# Side-chain replacements in a nanobody against a bacterial repressor

The target is the multidrug resistance operon repressor from Marinomonas spartinae.

Target sequence: MEDQALALRSLFIGSIDSLKIAMKKAMMEQNISGSPLLFFVLDHIQNIPNCTALDISQKMHRDKGQVTRVIKELIDKGLVTKQINQRDRRSNFIFLTEEGKAYHRILKHADNDAITLMKTNISSEELDTFLRVGQRMLQNIQSHIKEP

Starting nanobody, numbered sequentially along the chain: DVQLVESGGGLVQPGGSLRLSCAASGRSISDYLVGWFRQAPGKAREFVVAIGPSGRIEDAVSLEGRFTISRDNAKNTVYLQINSLRPEDTAVYYCASDYSLFFDAEDLAKYADYWGQGTLVTVSS

Computed backbone of the complex, before any changes:
């Protein structure tokens, strides 16, 4: 009777699309060129110690070549820099520049604002329950896809 | 791997209409952003319109609403309806797609790896 599978899929897809739209609107309002993709790449660089292109590719489930092209654009914009990995000279560590940190902070505020809007009139108890259930669903899928 | 195949191009008269199809295979496009682009002879590829999995549409403002996108997830196909065709609409029309989690239309133009081979639309002058 109730098609929970359709509703669940629509919820996740709709939430992601809505957050992307909110971020894009915030970028446009501040005359910032770029995309949510650039924000998510910068966010991983900020949060992964000694971040490499491979780390980003794995976290985002994107082809490494595609990630490398995004990183090149960020370097060209002065937002990101590379440093040689002394232990493996074939890979570089990736860091935010001071301009990159500033750009990231602006986009992070837009992301936080969208999340706050999403939580409007939702109690802490409801949110905790949603997060707990959501994590269990995520873990169920992740455990399955990690099997060789 | 996703394969995209455009169809429905052809020779049309000014003021006519045409419906292009972008059929996907290899995986469902229900989670994907799908966009239409076009490239006139000697010009850079330009964005036309895109549709996300939630049905949200991103349009190129300069095209004056003559281009309408829709999606049919059951047929794994996205359509482009082109109305009031003009000679300057003559171009090869491409569809492109990528997982919608991080992409908007600008990201498709710059970074997408999955493009169709294109379908030619010729508007007589």
């Amino acid at each position: 009777m109730e098609d929970q599978a359709l509703a669940l899929r629509s919820l996740f897809i709709g939430s992601i699309d809505s957050l992307k739209i909110a971020m894009k609107k915030a970028m446009m309002e501040q005359n910032i060129s770029g995309s949510p993709l650039l924000f998510f790449v910068l966010d991983h660089i900020q949060n992964i110690p000694n971040c490499t292109a491979l780390d980003i590719s794995q976290k985002m489930h994107r082809d490494k070549g595609q990630v490398t092209r995004v990183i090149k654009e960020l370097i060209d914009k002065g937002l990101v820099t590379k440093q040689i990995n002394q232990r493996d000279r074939r890979s570089n560590f990736i860091f935010l520049t001071e301009e990159g940190k500033a750009y990231h902070r602006i986009l992070k505020h837009a992301d936080n604002d969208a999340i706050t809007l999403m939580k409007t009139n939702i109690s802490s108890e409801e949110l905790d329950t949603f997060l707990r259930v959501g994590q269990r669903m995520l873990q169920n899928i992740q455990s399955h896809i990690k099997e060789p | 791997d996703v394969q995209l195949v455009e169809s429905g191009g052809g020779l049309v008269q000014p003021g006519g209409s045409l419906r292009l199809s972008c059929a996907a295979s290899g995986r469902s496009i229900s989670d994907y952003l799908v966009g239409w682009f076009r490239q006139a002879p000697g010009k850079a590829r330009e964005f036309v319109v895109a549709i996300g999995p939630s049905g949200r549409i991103e349009d190129a403002v300069s095209l004056e609403g003559r281009f309408t996108i829709s999606r049919d997830n059951a047929k794994n196909t996205v359509y482009l309806q082109i109305n009031s065709l003009r000679p300057e609409d003559t171009a090869v029309y491409y569809c492109a797609s990528d997982y919608s989690l991080f992409f908007d239309a600008e990201d498709l133009a710059k970074y997408a790896d999955y493009w169709g081979q294109g379908t030619l639309v010729t508007v007589s002058s």

All structures and outcomes here are computed rather than measured, so real binding may differ.

1. Is the nanobody variant with Pro53 to Gln, Asp98 to Gly and Lys110 to Met predicted to be the better binder? No, it is predicted worse, and the starting design remains the incumbent, the best so far. Pro53 rests against target Ile13 and Asp17, Asp98 forms a salt bridge with target Arg62 and a hydrogen bond with target Gln66, and Lys110 pairs with target Glu73. The variant cannot be placed reliably on the target. Losing the charge pairs is a plausible cause, though no single replacement can be blamed.

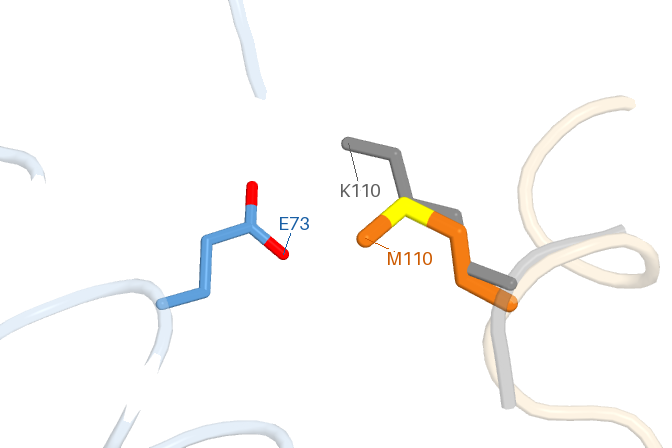
Lys110 to Met beside target Glu73, overlaid on the incumbent's pose, with the old side chain gray, the new one orange and the target blue. Only one of the repeated predictions is pictured each time, with dashes for its possible hydrogen bonds; only those that persist from model to model count as bonds in the text.

2. Does Asp107 to Phe compromise recognition of the target? Yes, predicted recognition suffers, and the incumbent stays. Asp107, in the binder's CDR3 loop, hydrogen-bonds to target Ser35 and lies against target Leu37. Phenylalanine is bulkier and cannot make that bond, and either difference may explain why the variant has no dependable pose.

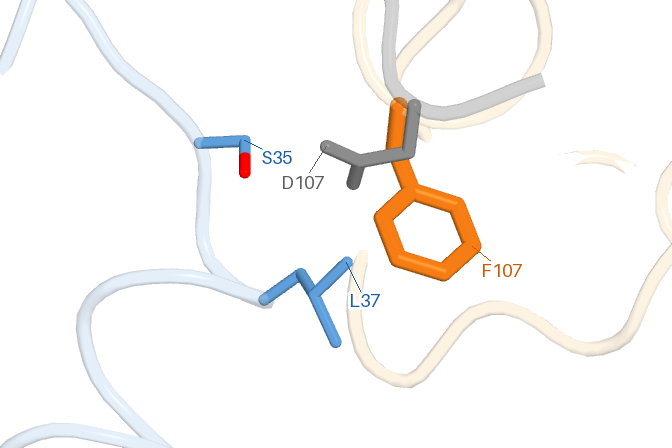
Asp107 to Phe, overlaid on the incumbent's pose, with target Ser35 and Leu37.

3. Which direction does affinity move with Asp107 to Asn? Downward, by prediction, so Asp107 stays. Asparagine is nearly the same size and could in principle still bond to target Ser35, yet the variant's placement is uncertain. This suggests that the charged carboxylate itself matters.

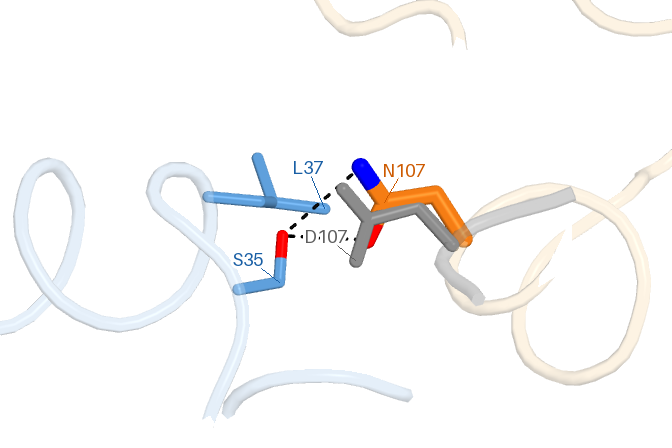
Asp107 to Asn, with target Ser35 and Leu37.

4. Is the Phe102 to Trp variant predicted to be the better binder here? No, it is predicted comparable, and the incumbent stands. Phe102 in CDR3 touches target Phe40 and Met60, and its backbone bonds to that of target Leu37. Tryptophan keeps the bond and spreads over target Lys20, Pro36, Leu37 and Phe40, but leaves Met60. The gains and the loss may cancel.

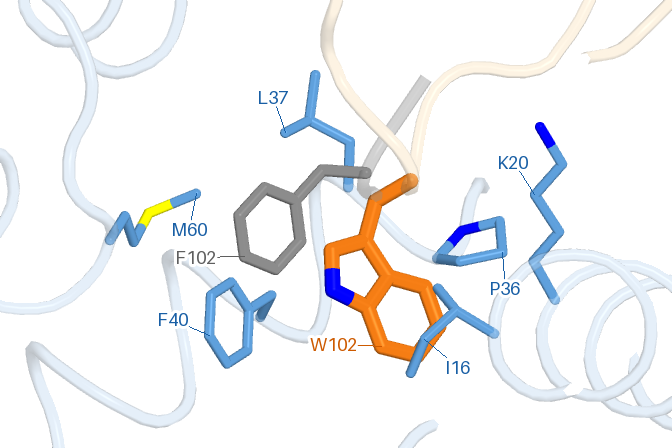
Phe102 to Trp, with target Ile16, Lys20, Pro36, Leu37, Phe40 and Met60.

5. Do Ser100 to Gln, Tyr111 to Gln and Asp113 to Tyr compromise recognition? Yes, the prediction worsens, and none is kept. In the incumbent's CDR3, Ser100 has a backbone hydrogen bond with target Lys20, and Asp113 pairs with target Arg69. Tyr111 lies against target Leu37, Arg69 and Val70 and bonds to target Glu73. Removing that ring may be costly, but without a trustworthy pose the explanation remains a guess.

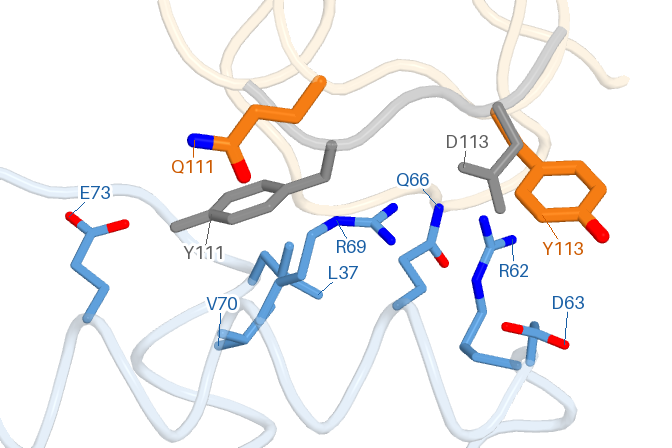
Tyr111 to Gln and Asp113 to Tyr, overlaid on the incumbent's pose, near target Leu37, Arg69, Val70 and Glu73.

6. Which way does affinity go with Asp107 to Leu? It is predicted to fall, and the incumbent holds. Leucine might seem to suit target Leu37, but it cannot bond to target Ser35, and no convincing pose emerges. With aromatic, amide and aliphatic replacements all faring worse, the position appears to need aspartate's compact, charged acceptor.

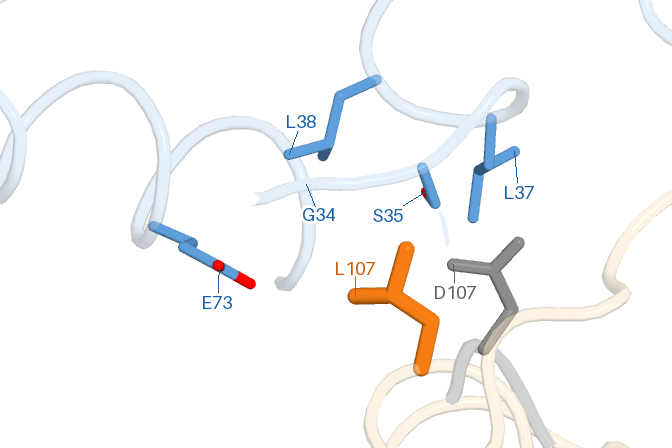
Asp107 to Leu, overlaid on the incumbent's pose, near target Ser35, Leu37 and Leu38.

7. Is the Ser100 to Asn variant predicted to bind better? Yes, it is predicted better and becomes the incumbent. Where serine has a backbone bond with target Lys20, asparagine leans on target Arg62 and hydrogen-bonds to target Gln66, probably helped by its longer reach. Binder Leu101 takes up a backbone bond with target Lys20. Binder Asp31 and Phe103 gain contact with target Ile13 and Gln66 respectively, while binder Phe102 loses target Met60.

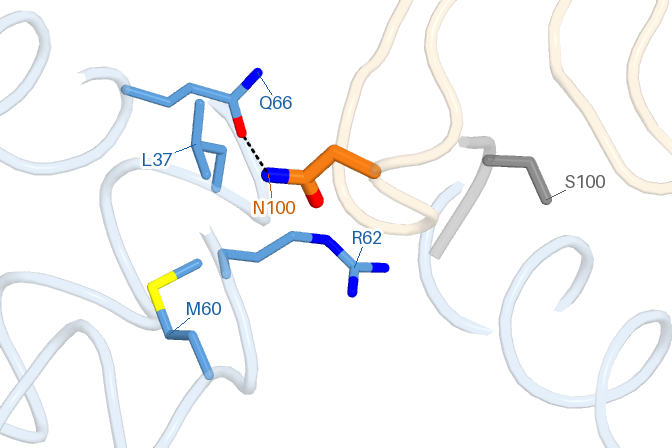
Ser100 to Asn, with the old binder overlaid on the new pose, near target Leu37, Met60, Arg62 and Gln66.

8. Do Gly52 to Arg, Ser54 to Lys and Asn100 to Leu compromise recognition? Yes, severely in the prediction, so all are discarded. In CDR2, Gly52 only grazes target Asp17, while Ser54 hydrogen-bonds to it. Positive charges look attractive there, but long side chains may crowd the site, and leucine cannot keep Asn100's bond to target Gln66. The variant yields no reliable structure to distinguish these possibilities.

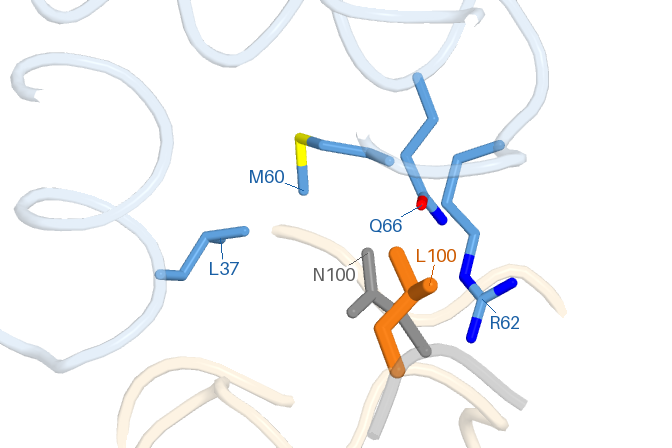
Asn100 to Leu, overlaid on the incumbent's pose, with target Leu37, Met60, Arg62 and Gln66.

9. Where does affinity move with Pro53 to Tyr, Phe102 to Val and Asp104 to Asn? Sharply downward, as computed, leaving the incumbent in place. Tyrosine adds bulk where Pro53 meets target Ile13 and Asp17. Valine offers less surface than Phe102 to target Leu37 and Phe40, and asparagine cannot keep Asp104's salt bridge with target Lys24. Any of these could underlie the loss of a settled pose.

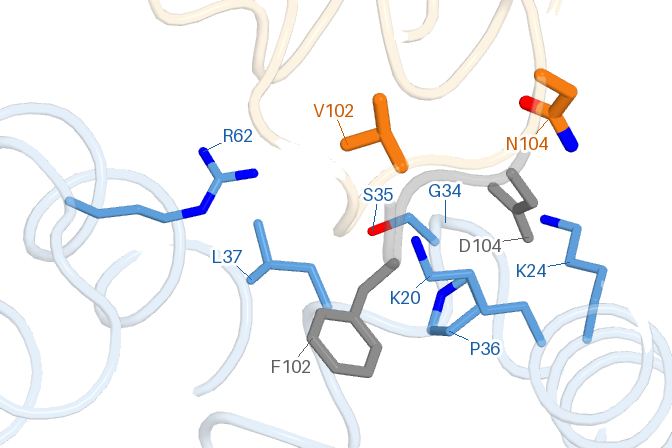
Phe102 to Val and Asp104 to Asn, near target Lys20, Lys24, Ser35 and Leu37.

10. Is Phe102 to Trp predicted to give the better binder with Asn100 present? Yes, it is predicted better and is carried forward. Tryptophan keeps phenylalanine's contacts with target Leu37 and Phe40 and adds target Ile16 and Lys20. Unlike in variant 4, there is no contact with target Met60 to surrender, which may be why the same replacement now pays.

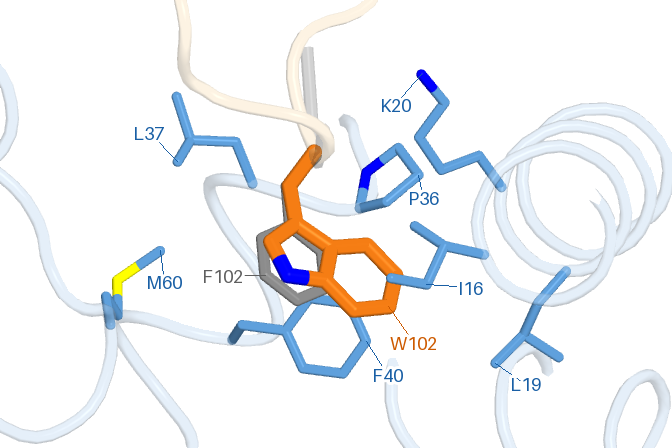
Phe102 to Trp, near target Ile16, Leu19, Lys20, Leu37 and Phe40.

11. Do Ser54 to Arg and Asp98 to Leu compromise recognition? Yes, predicted recognition is far poorer, and neither is kept. The replacements remove the small hydroxyl beside target Asp17 and the carboxylate that engages target Arg62 and Gln66. The variant's position is unresolved, but these polar contacts seem hard to replace, even with arginine offered to an acidic neighbor.

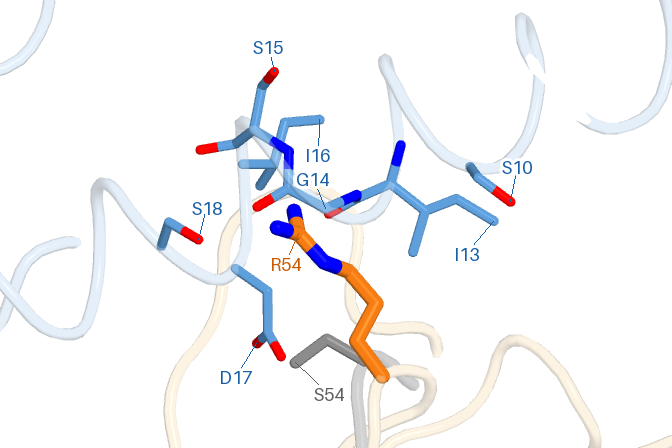
Ser54 to Arg, overlaid on the incumbent's pose, near target Ile13, Gly14 and Asp17.

12. Which direction does affinity move with Gly52 to Val, Phe103 to Met and Tyr111 to Phe? Upward, by prediction, making this variant the incumbent. Val52, like glycine, only brushes target Asp17. Met103 preserves the backbone bond with target Lys20 and the contacts with target Leu37 and Gln66. Phe111 gives up the hydrogen bond to target Glu73 but now rests against it and target Leu38.

Elsewhere, binder Pro53 loses its contacts, while binder Arg56 gains a salt bridge with target Asp17 and nears the like-charged target Lys20. Broader packing and the new charge pair may both help, but the credit belongs to the set.

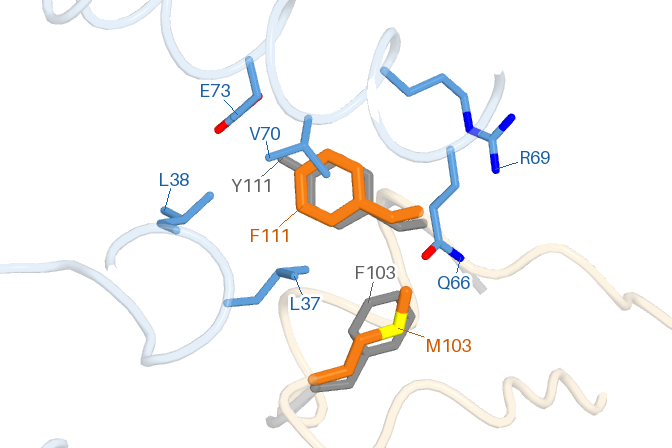
Tyr111 to Phe and Phe103 to Met, with target Leu37, Leu38, Gln66, Arg69, Val70 and Glu73.

13. Is the Val52 to Ile variant predicted to be the better binder? No, it is predicted comparable, so Val52 stays. Both side chains scarcely reach target Asp17, and the extra carbon apparently finds nothing useful to do.

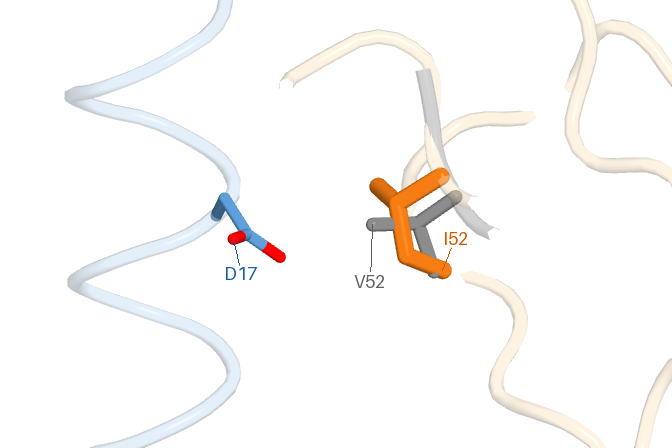
Val52 to Ile, with target Asp17.

14. Do Arg56 to Ser, Asn100 to Ser and Met103 to Phe compromise recognition? Yes, the predicted loss is large, with no credible pose, and the incumbent remains. Serine cannot reproduce Arg56's salt bridge with target Asp17 and probably falls short of target Ile21. The other replacements restore starting residues, removing Asn100's amide near target Gln66 and Met103's flexible chain near target Leu37. Their separate costs are unknown.

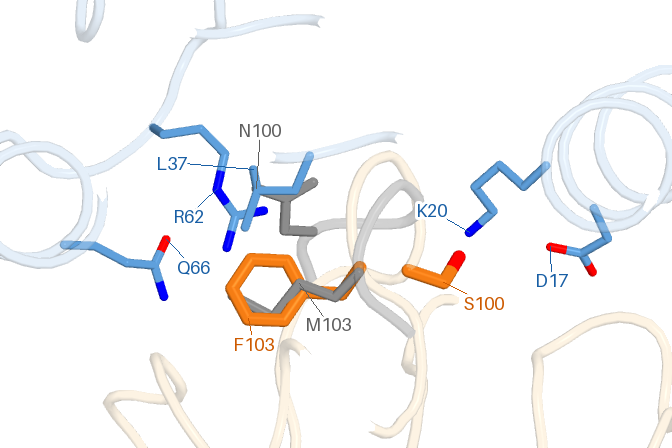
Met103 to Phe and Asn100 to Ser, with target Asp17, Lys20, Leu37, Arg62 and Gln66.

15. Which way does affinity go with Leu33 to Tyr and Glu106 to Asp? It is expected to rise, and both join the incumbent. Neither old residue holds a steady target contact at this stage. Tyr33 in CDR1 just skims target Lys20, and Asp106 in CDR3 makes no lasting contact. Binder Glu58 gains a salt bridge with target Lys20, while binder Ser54 and Leu101 lose some packing. The benefit may be indirect, since the replaced residues' own contacts do not explain it.

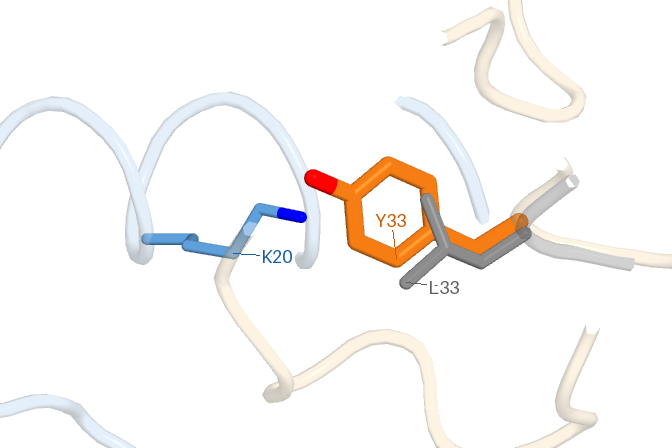
Leu33 to Tyr, with target Lys20.

16. Is the variant with Val52 to Ser and Met103 to Phe predicted to bind better? No, it is predicted worse and is set aside. Ser52 turns a glancing contact with target Asp17 into a hydrogen bond, and Phe103 matches methionine's contacts. Despite further gains elsewhere, binder Glu58 loses its salt bridge with target Lys20, and binder Trp102 loses target Ile16. Those losses may outweigh the new bond.

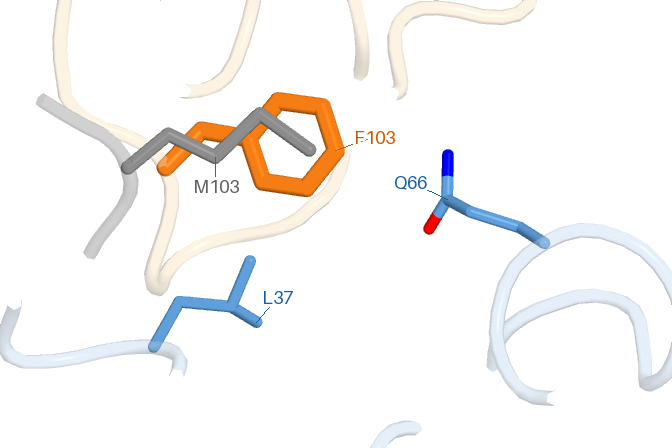
Met103 to Phe, with target Leu37 and Gln66.

17. Does Asp113 to Gly compromise recognition? No, predicted recognition is about the same, and the incumbent is retained. Asp113 pairs with target Arg69 but also sits near the like-charged target Asp63. Glycine only grazes target Gln66 and Arg69, so removing an attraction and a repulsion together may balance out.

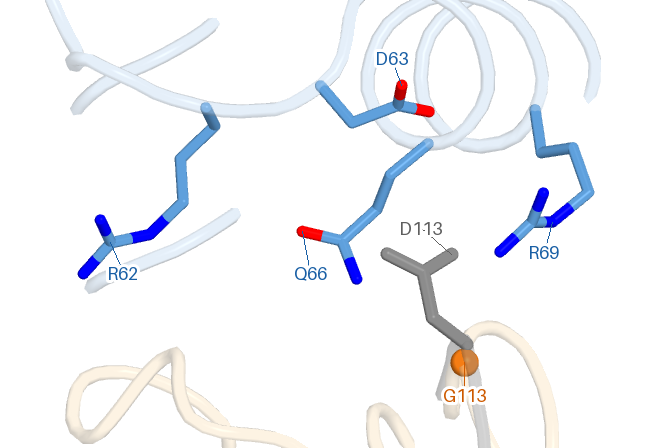
Asp113 to Gly, with target Arg62, Asp63, Gln66 and Arg69.

18. Which direction does affinity move with Tyr99 to Pro, Ala109 to Gly and Asp113 to Gly? Upward in the prediction, and all three CDR3 replacements are kept. Pro99 retains little of tyrosine's contact with target Arg62, position 109 has no steady contact before or after, and Gly113 gives up the salt bridge with target Arg69. Binder Trp102 also loses target Lys20. Contacts do not explain this gain, though proline and glycine could alter the loop's preferred shape.

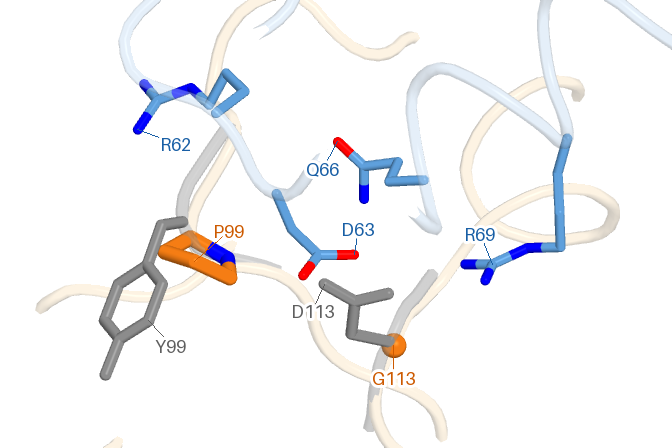
Asp113 to Gly and Tyr99 to Pro, with target Arg62, Asp63, Gln66 and Arg69.

Variant 18 is the best overall, accumulating the replacements from variants 7, 10, 12, 15 and 18. Its interface is modelled with confidence, and it is predicted to be a far better binder than the starting design.

Final sequence: DVQLVESGGGLVQPGGSLRLSCAASGRSISDYYVGWFRQAPGKAREFVVAIVPSGRIEDAVSLEGRFTISRDNAKNTVYLQINSLRPEDTAVYYCASDPNLWMDADDLGKFAGYWGQGTLVTVSS

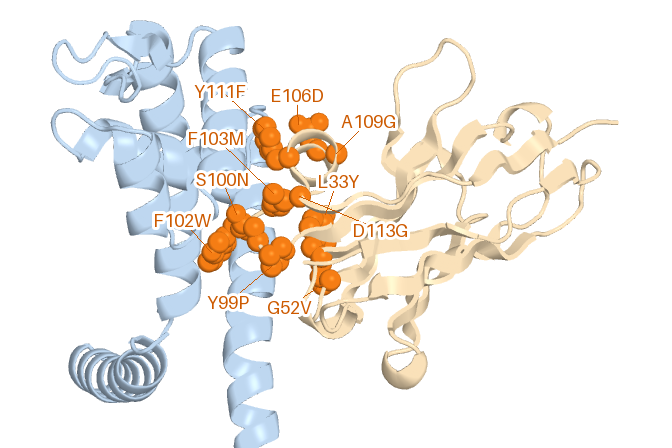
The whole final complex, with the target pale blue, the binder pale orange and side chains that differ from the start as orange spheres.

For this target, the predictions favor a CDR3 with a hydrophobic center. Binder Trp102 supplies a large ring against target Ile16, Leu19, Pro36, Leu37 and Phe40, although its advantage appears only once Asn100 is present. Binder Met103 covers target Leu37 and Gln66, and binder Phe111 lies on target Arg69, Val70 and Glu73, though neither is tested alone.

Around that center, they favor well-matched polar side chains. The clearest cases are binder Asp107 at target Ser35 and binder Asn100 at target Gln66. Grouped replacements also suggest keeping the binder's small Ser54 and positive Arg56 at target Asp17, its acidic Asp98 and Asp104 at target Gln66 and Lys24 respectively, and its basic Lys110 at target Glu73.

The predictions disfavor neutral replacements for binder Asp107, along with combinations that put a long positive side chain at binder position 54, remove the ring at 102 or 111, or strip away those polar partners.